# Nanobody variants against a VapC family toxin

The target was a bacterial VapC family toxin from a type II toxin-antitoxin system. Its binding site was largely helical, with a short stretch of strand and adjoining loops, and mixed acidic, polar and hydrophobic side chains.

Target sequence: MSSYLLDSDVIISFLRGEDKTINLLEDLEKIAGVPATSPICIAEVQAGVKPGEEERTNNFLDSLKIYVLDRKIANKAGEYIREYKRKGVTLLLPDALIAATCTINNIPLATYNTKHYPMPEIKFVQSFLK

Starting nanobody (VHH, 123 residues): EVQLVESGGGLVQAGGSLRLFCAASGFAVSDYNIAWLRQAPGKRREWVATIMVSDMTKYADSVKDRFTISRDNAKNTVSLQMNSLKPEDTAIYFCARLRGVGLPDSVSSAAYWGQGTQVTVSS

Backbone model:
């Protein structure tokens, strides 16, 4: 049983009712396994919740497996930031933590913003890349 | 192979209690929203209760405060404790694995379900 991690942009797109994202997530559930997310993504989604959206948002977030942030993930995120700074690339801490979660847990990332994740070891869910 | 097998149904007098069990195989009950649905004779299948991945629970208004859904991850089972049973609770009860992108309180979100177990409440 494999998991895949939903980035905040994918969760937000789903909650907005965007048909492309709804269809992609339905297809993934049939073939790929358990949808998951990070506490970072939960925080980003919750920060944008408007009055009247709470129940729908919490229903969806309550259906996702959560990969918690631990010492190994925090260390890896710091290593990513340091490594890419030497290459002239500034990684934001949230992006580094999401990437580290995927790397440590060996799970693919579903995102529309692949440019935020320049690491070659990050595996993207391919259907989101078009 | 995804399977869900319901058990624990039977005949009980009004005001009585029953506990239903759902044994899952082919997946972990901790990874999905799991629901109980029911179908009374001549009626459409209706949603009863859901336990979510987060352990949050939801109940149909008709069963709230009388039924309790719970999950045992070690046994890979979900159960429904039914108290203060009424004749209108008479139905075949189904355990269902719900789609993650569907509503947690809708029959239309059920992706897999078992054969069901009969509950009959006599007056």
């Amino acid at each position: 049983m494999s998991s895949y991690l939903l980035d905040s942009d994918v969760i937000i797109s789903f909650l907005r009712g965007e048909d492309k994202t709804i269809n992609l997530l339905e297809d993934l559930e049939k073939i790929a396994g358990v949808p998951a997310t990070s506490p970072i993504c939960i925080a980003e989604v919750q920060a944008g919740v408007k009055p009247g959206e709470e129940e729908r948002t919490n229903n969806f977030l309550d259906s996702l497996k959560i990969y918690v942030l631990d010492r190994k993930i925090a260390n890896k995120a710091g290593e990513y930031i340091r490594e890419y700074k030497r290459k002239g690339v500034t990684l934001l801490l949230p992006d580094a933590l999401i990437a580290a979660t995927c790397t440590i847990n060996n799970i693919p990332l579903a995102t529309y913003n692949t440019k935020h994740y320049p690491m070659p070891e990050i595996k993207f869910v391919q259907s989101f890349l078009k | 192979e995804v399977q869900l097998v319901e058990s624990g149904g039977g005949l009980v007098q009004a005001g009585g209690s029953l506990r239903l069990f759902c044994a899952a195989s082919g997946f972990a009950v901790s990874d999905y929203n799991i629901a109980w649905l029911r179908q009374a004779p001549g009626k459409r299948r209706e949603w009863v209760a859901t336990i979510m991945v987060s352990d949050m629970t939801k109940y149909a208004d008709s069963v709230k405060d009388r039924f309790t859904i719970s999950r045992d991850n070690a046994k890979n089972t979900v159960s429904l404790q039914m108290n203060s049973l009424k004749p209108e609770d008479t139905a075949i009860y189904f355990c269902a694995r719900l789609r993650g992108v569907g509503l947690p309180d809708s029959v239309s979100s059920a992706a897999y379900w078992g054969q069901g177990t009969q509950v009959t409440v006599s007056s």

Every structure and binding outcome described here was computed, not measured. Residues are numbered sequentially along each chain, without an antibody numbering scheme. Each candidate was built from and compared with the working design, the best variant up to that point.

## 1. Arg99Ala

Arg99, in the binder's CDR3 loop, only grazed target Glu29. When it came to Arg99Ala, predicted binding got worse, and the mutation was dropped.

Ala99 kept a similarly marginal contact, so direct contacts did not explain the loss. Arginine's positive charge may have attracted this acidic part of the target from a distance.

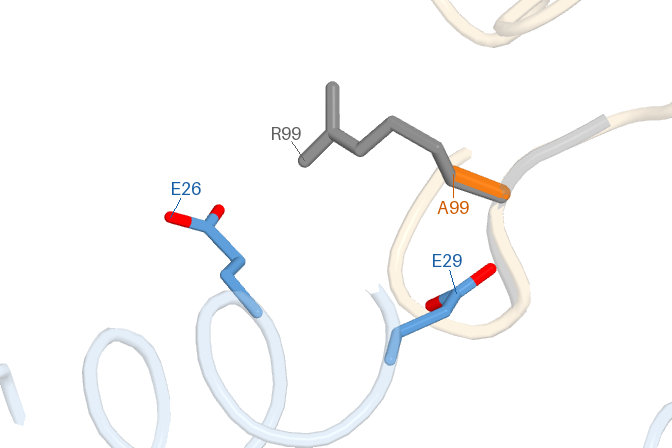
Arg99Ala, with the old side chain in gray, the new one in orange, and target Glu26 and Glu29 in blue. Only one of the repeated predictions is pictured each time, with dashes for its possible hydrogen bonds; a bond that most other predictions lack is treated as absent in the text.

## 2. Leu98Ile + Arg99Lys

Both CDR3 residues lay at the fringe of target Glu29. Given Leu98Ile + Arg99Lys, the binder was expected to bind far worse, and the working design stood.

The candidate could not be placed reliably on the target. Both changes look conservative, but isoleucine branches closer to the backbone and lysine lacks arginine's broad hydrogen-bonding group. Either might have unsettled the loop.

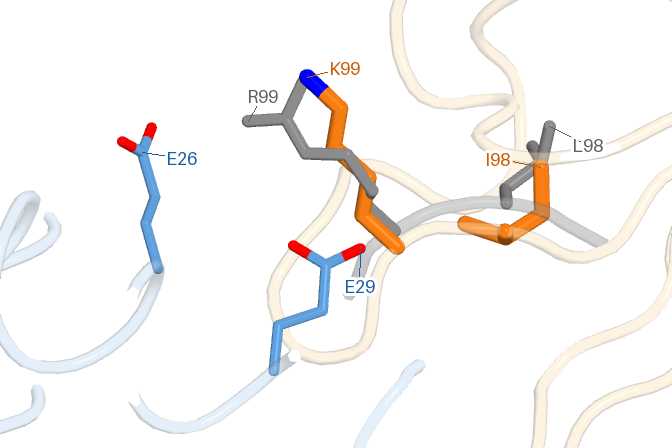
Leu98Ile + Arg99Lys beside target Glu26 and Glu29.

## 3. Gly100Pro

The backbone of Gly100, in CDR3, hydrogen-bonded to target Glu29 and Ser63. The short version for Gly100Pro: much worse predicted binding, so it was not kept.

Pro100 rested against target Glu29, Gly33 and Val34, and the nanobody shifted. Binder Tyr32 reached target Gly33, while binder Asn33 and Met52 made new contacts with target Ser63. However, binder Val53 lost its backbone hydrogen bond to target Asp62, and binder Asp31 and Met52 left target Val34 and Asn59, respectively. In this sequence background, the rigid ring apparently fitted only at the expense of the other loops.

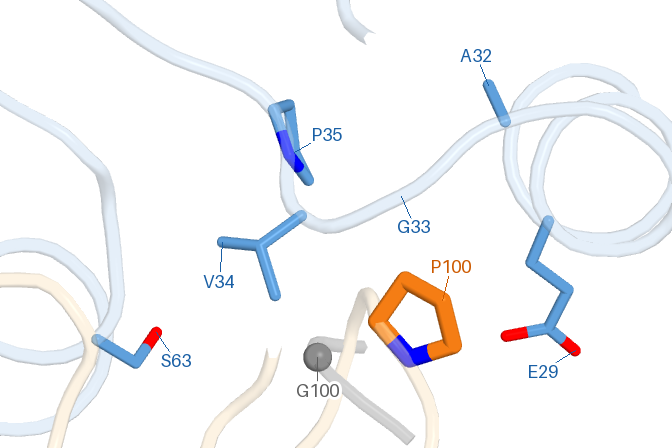
Gly100Pro among target Glu29, Gly33, Val34, Pro35 and Ser63.

## 4. Ala28Trp + Val53Asn

Ala28, in CDR1, brushed target Met1. Val53, in CDR2, shared a backbone hydrogen bond with target Asp62 and leaned on target Ser63. Against the target, Ala28Trp + Val53Asn made for a far worse binder in the prediction, and the pair was discarded.

No dependable complex emerged. Replacing the strand-favoring valine may have disturbed the backbone pairing, although the bulky tryptophan could also have been responsible.

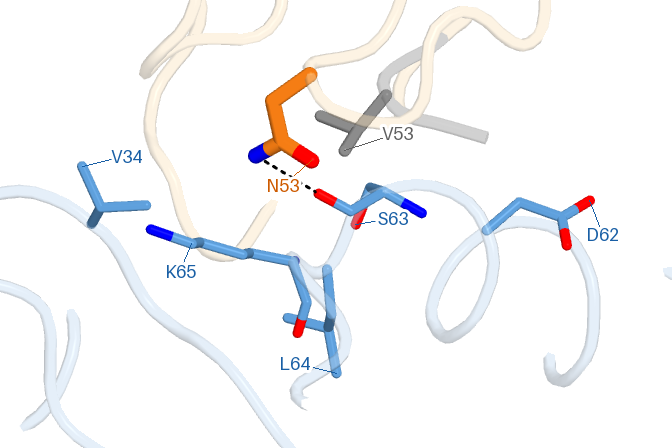
Val53Asn with target Val34, Asp62, Ser63, Leu64 and Lys65.

## 5. Ser54Tyr + Val101Met

Ser54, in CDR2, hydrogen-bonded to target Asp62 through both backbone and side chain. Val101, in CDR3, sat against target Phe14, Leu25 and Glu26. The Ser54Tyr + Val101Met variant's computed binding was much weaker than that of the working design, which was retained.

Its position on the target was too uncertain to assign contacts. Tyrosine carries its hydroxyl much farther out than serine and plausibly could not reproduce the bond, but its effect was not separated from methionine's.

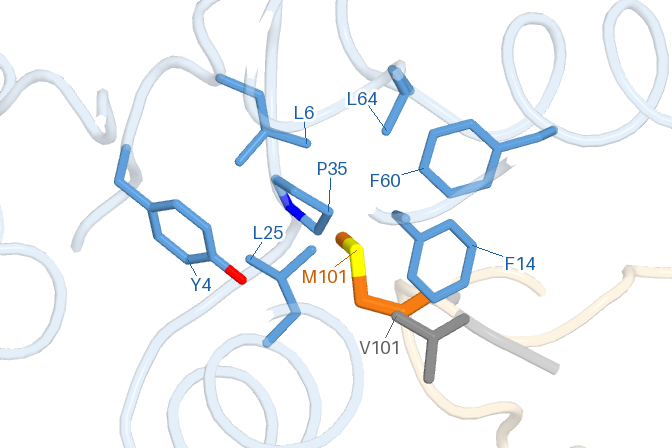
Val101Met with target Leu6, Phe14, Leu25, Pro35 and Phe60.

## 6. Val53Glu + Ser54Tyr

These CDR2 neighbors both paired with the backbone of target Asp62. When it came to Val53Glu + Ser54Tyr, modelled binding got far worse, and neither mutation was carried forward.

Again, no trustworthy arrangement resulted. The glutamate may have been repelled by target Asp62. Ser54Tyr had now appeared in two poorly ranked candidates, which made it suspect without isolating it.

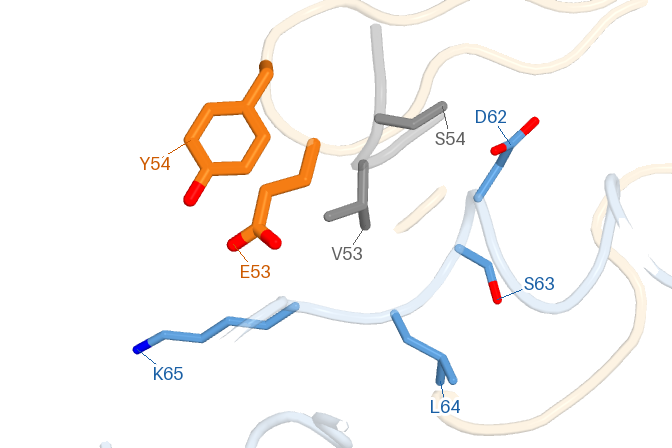
Val53Glu + Ser54Tyr alongside target Asp62, Ser63, Leu64 and Lys65.

## 7. Asp31Asn

Asp31, in CDR1, contacted target Met1 and Val34. Given Asp31Asn, the nanobody was predicted to bind far worse, so aspartate stayed.

The candidate had no reliable docked position, and the earlier contacts did not account for so large an effect. Asparagine is almost the same size as aspartate, suggesting that the negative charge mattered, perhaps because target Lys65 was nearby.

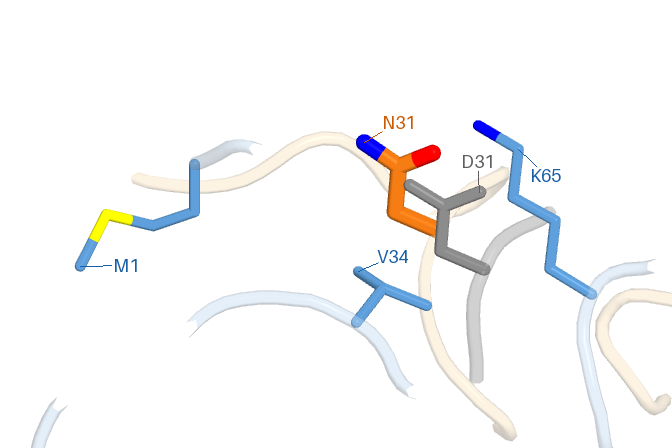
Asp31Asn near target Met1, Val34 and Lys65.

## 8. Met56Asn + Val101Leu

Met56, in CDR2, lay against target Asp62, and Val101, in CDR3, against target Phe14, Leu25 and Glu26. The short version for Met56Asn + Val101Leu: better predicted binding. This candidate became the working design.

Asn56 added a hydrogen bond to target Asp62, and Leu101 kept valine's partners. Binder Asn33 gained a hydrogen bond to target Ser63 and binder Arg99 a salt bridge to target Glu29, while binder Lys58 lost its salt bridge to target Glu55. An amide probably suited the carboxylate better than methionine did, and leucine may have filled the hydrophobic patch more fully. Neither could be credited alone.

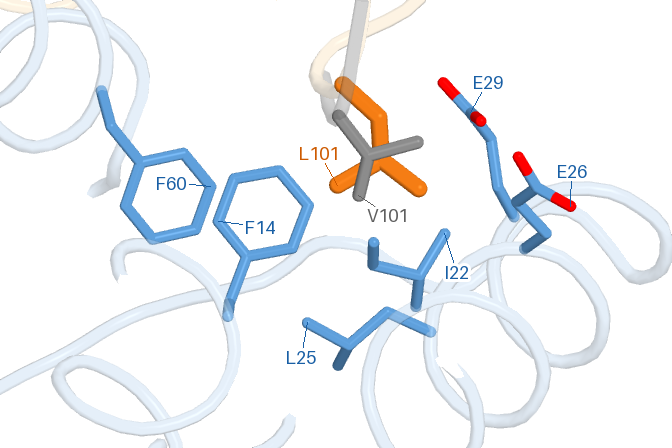
Val101Leu amid target Phe14, Leu25, Glu26, Glu29 and Phe60.

## 9. Ser54Asp + Asn56Ser

Both CDR2 side chains hydrogen-bonded to target Asp62. Ser54Asp + Asn56Ser made for a much poorer predicted binder, and the working design was unchanged.

No convincing bound structure was obtained. Asp54 would have brought a negative charge close to the target's carboxylate, and the shorter Ser56 might not have reached that group. Either could have contributed.

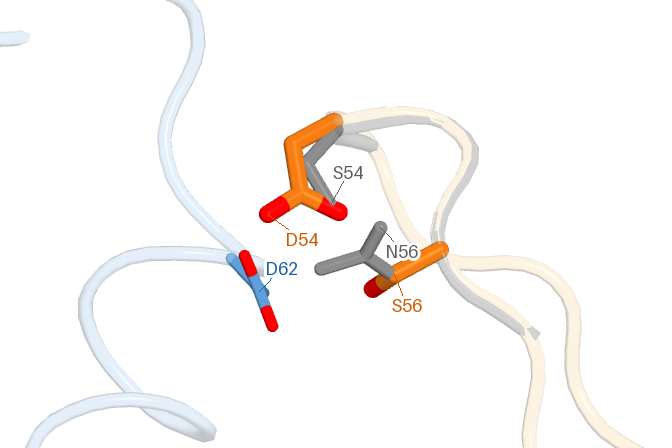
Ser54Asp + Asn56Ser laid onto the earlier design's pose, with target Asp62.

## 10. Asp55Gly + Leu103Pro

Neither Asp55, in CDR2, nor Leu103, in CDR3, touched the target consistently. The Asp55Gly + Leu103Pro variant's modelled binding was stronger than that of the working design, and both mutations were carried forward.

The new residues made no lasting target contact either, though binder Leu101 now also met target Glu29. The benefit was presumably indirect. Glycine can ease a tight turn, proline can stiffen a loop, and removing a negative charge could help near an acidic surface, but these possibilities were not distinguished.

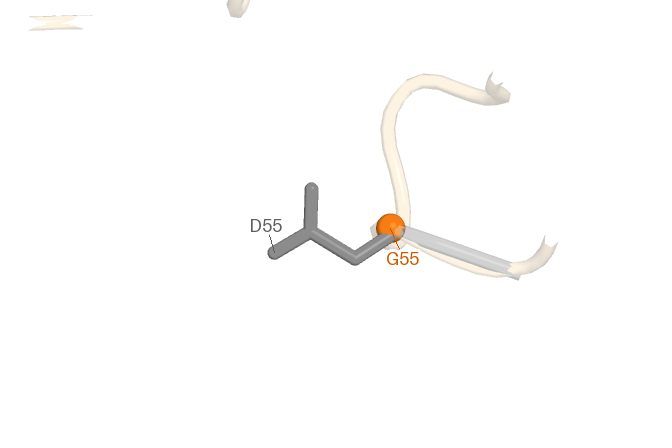
Asp55Gly, with no target residue close enough to be drawn.

## 11. Gly100Pro

At this stage, the backbone of binder Gly100 hydrogen-bonded to target Glu29. When it came to Gly100Pro in this background, predicted binding got better, and proline joined the working design.

Pro100 nestled against target Glu29 and Pro35, while binder Leu101 took over the backbone hydrogen bond to target Glu29. In CDR1, Asp31 gained a salt bridge to target Lys65 and Tyr32 met target Val34. The same mutation had shifted the nanobody in candidate 3. The mutations adopted since then may have prepared the loops to accept the ring, so a result in one background need not hold in another.

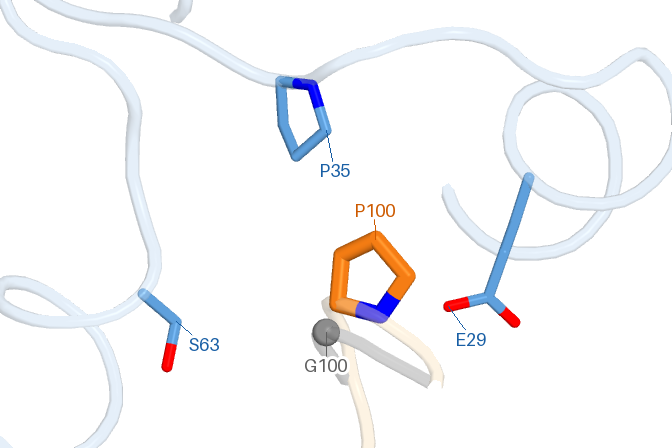
Gly100Pro beside target Glu29, Pro35 and Ser63.

## 12. Asn33Leu + Met52Asn

Asn33, in CDR1, hydrogen-bonded to target Ser63, and Met52, in CDR2, lay across target Asn59 and Asp62. Given Asn33Leu + Met52Asn, the binder was expected to bind much worse, and the pair was set aside.

Leu33 still touched target Ser63, without the hydrogen bond. Asn52 bonded to the backbone of target Asp62 but no longer reached target Asn59, and binder Ser54 lost its hold on target Asp62. New contacts from binder Val53 to target Lys65 and binder Pro100 to target Ser63 apparently could not offset the disrupted polar network.

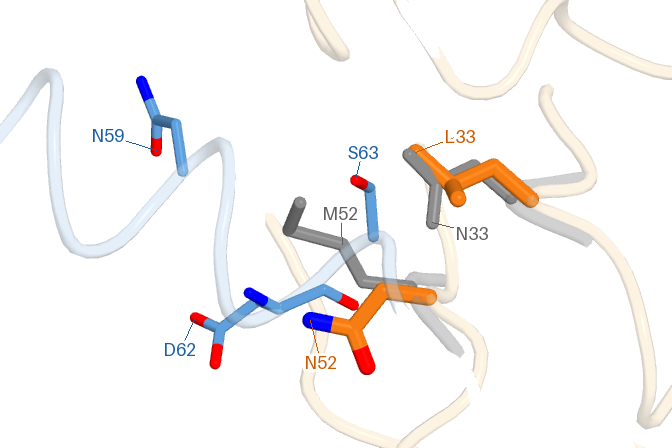
Asn33Leu + Met52Asn with target Asn59, Asp62 and Ser63.

## 13. Met52Asn + Ser54Asn

In CDR2, Met52 covered target Asn59 and Asp62, and Ser54 hydrogen-bonded to the latter. Met52Asn + Ser54Asn made for a far worse binder as computed, and was not adopted.

Asn52 again bonded to the backbone of target Asp62, while Asn54 turned to the backbone of target Leu64 and Ile66. Binder Val53 and Pro100 met target Val34 as binder Asp31 left it. Hydrogen bonds from binder Val53 to target Asp62 and binder Asn33 to target Ser63 disappeared. The new bonds seemed to displace more useful ones, though Met52Asn, shared with candidate 12, was never tested alone.

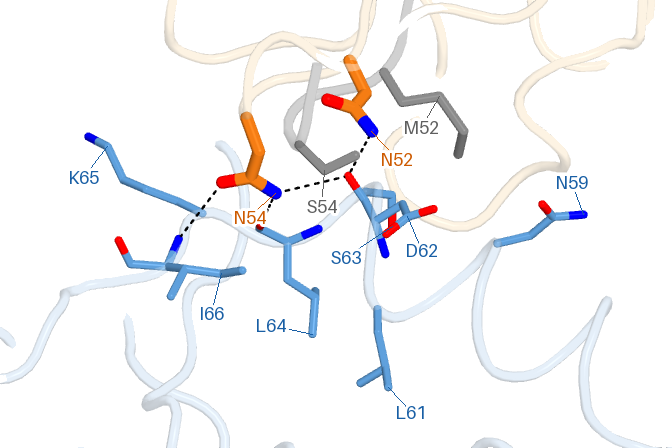
Met52Asn + Ser54Asn with target Asn59, Asp62, Ser63, Leu64 and Ile66.

## 14. Phe27Tyr

Phe27, in CDR1, had no persistent contact with the target. The short version for Phe27Tyr: essentially no change in predicted binding, so phenylalanine remained.

Tyr27 did not engage the target either, which probably left its added hydroxyl with little to contribute.

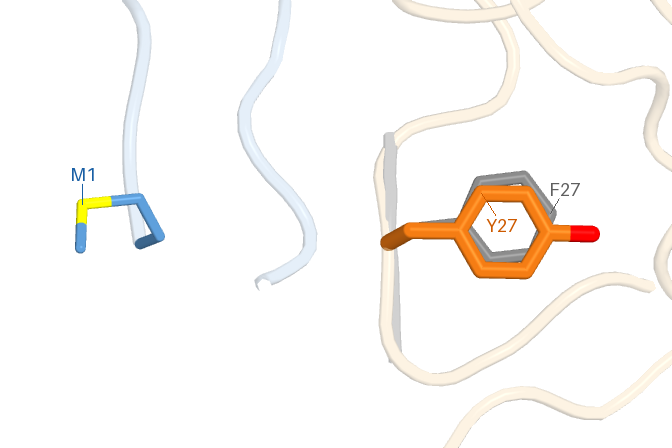
Phe27Tyr with target Met1.

## 15. Ser30Glu + Leu101Phe

Ser30, in CDR1, made no regular target contact. Leu101, in CDR3, touched target Phe14, Leu25, Glu26, Glu29 and Phe60. The Ser30Glu + Leu101Phe variant's computed binding was about on par with that of the working design, which stayed in place.

Phe101 kept the backbone hydrogen bond to target Glu29 and extended to target Leu6 and Pro35, while leaving target Glu26. Binder Asp31 lost its salt bridge to target Lys65. The patch appeared to have room for an aromatic ring, but the mutations could have been individually neutral or could have offset each other.

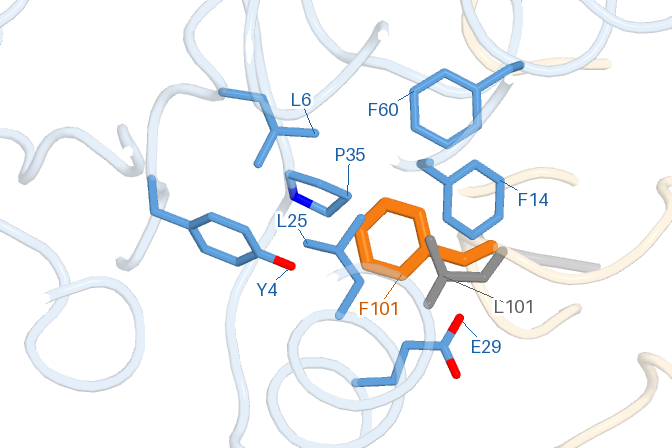
Leu101Phe among target Leu6, Phe14, Leu25, Glu29, Pro35 and Phe60.

## 16. Asn56His + Lys58Tyr

Binder Asn56 and Lys58, both in CDR2, hydrogen-bonded to target Asp62 and Asn59, respectively. When it came to Asn56His + Lys58Tyr, predicted binding got worse, and the pair was dropped.

Tyr58 preserved a hydrogen bond to target Asn59, but His56 only skimmed target Asp62. The missing hydrogen bond was a plausible cause, as was the loss of lysine's positive charge near an acidic surface.

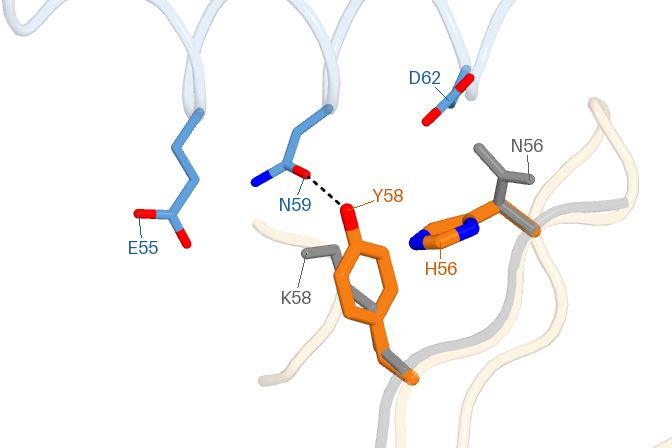
Asn56His + Lys58Tyr near target Glu55, Asn59 and Asp62.

## The final design

Candidate 11 was the best overall. It carried Asp55Gly + Met56Asn + Gly100Pro + Val101Leu + Leu103Pro and was predicted to bind far better than the starting nanobody, with a confidently modelled interface.

Final sequence: EVQLVESGGGLVQAGGSLRLFCAASGFAVSDYNIAWLRQAPGKRREWVATIMVSGNTKYADSVKDRFTISRDNAKNTVSLQMNSLKPEDTAIYFCARLRPLGPPDSVSSAAYWGQGTQVTVSS

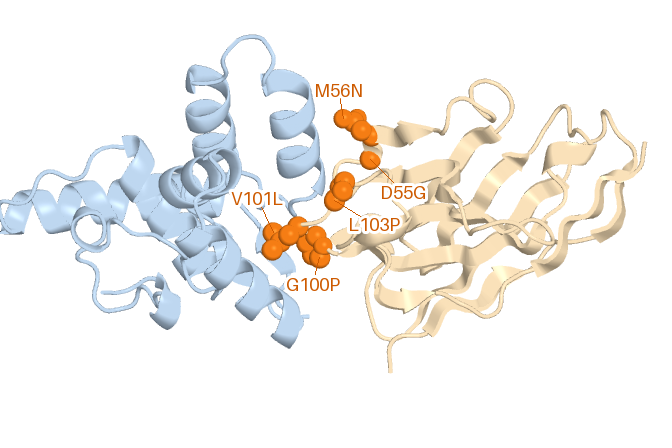
The whole final complex, with the target in pale blue, the binder in pale orange and side chains that differ from the start as orange spheres.

## What this target wants from a binder

The predictions favored a CDR2 built around target Asp62. Binder Val53 and Ser54 paired with its backbone, Ser54 and Asn56 offered small, neutral hydrogen-bonding side chains, and Met52 supplied nonpolar contact. Nearby, binder Lys58 and Pro104 met target Asn59. In CDR1, the favored residues were an acidic Asp31 facing target Lys65 and a polar Asn33 facing target Ser63.

In CDR3, the predictions favored a hydrophobic residue at position 101 against target Phe14, Leu25 and Phe60, with leucine retained and phenylalanine apparently tolerated. Binder Arg99 complemented target Glu26 and Glu29 through salt bridges. Proline at binder position 100 helped only in the background containing Gly55, Asn56, Leu101 and Pro103.

The predictions disfavored removing the charge at binder position 31 or 99. They also disfavored candidates with polar replacements for binder Met52 or Val53, larger or acidic replacements for Ser54, leucine at 33, or serine or histidine at 56, as well as the conservative-looking Leu98Ile + Arg99Lys. These latter cautions came from paired mutations, so they apply most firmly to the combinations tested.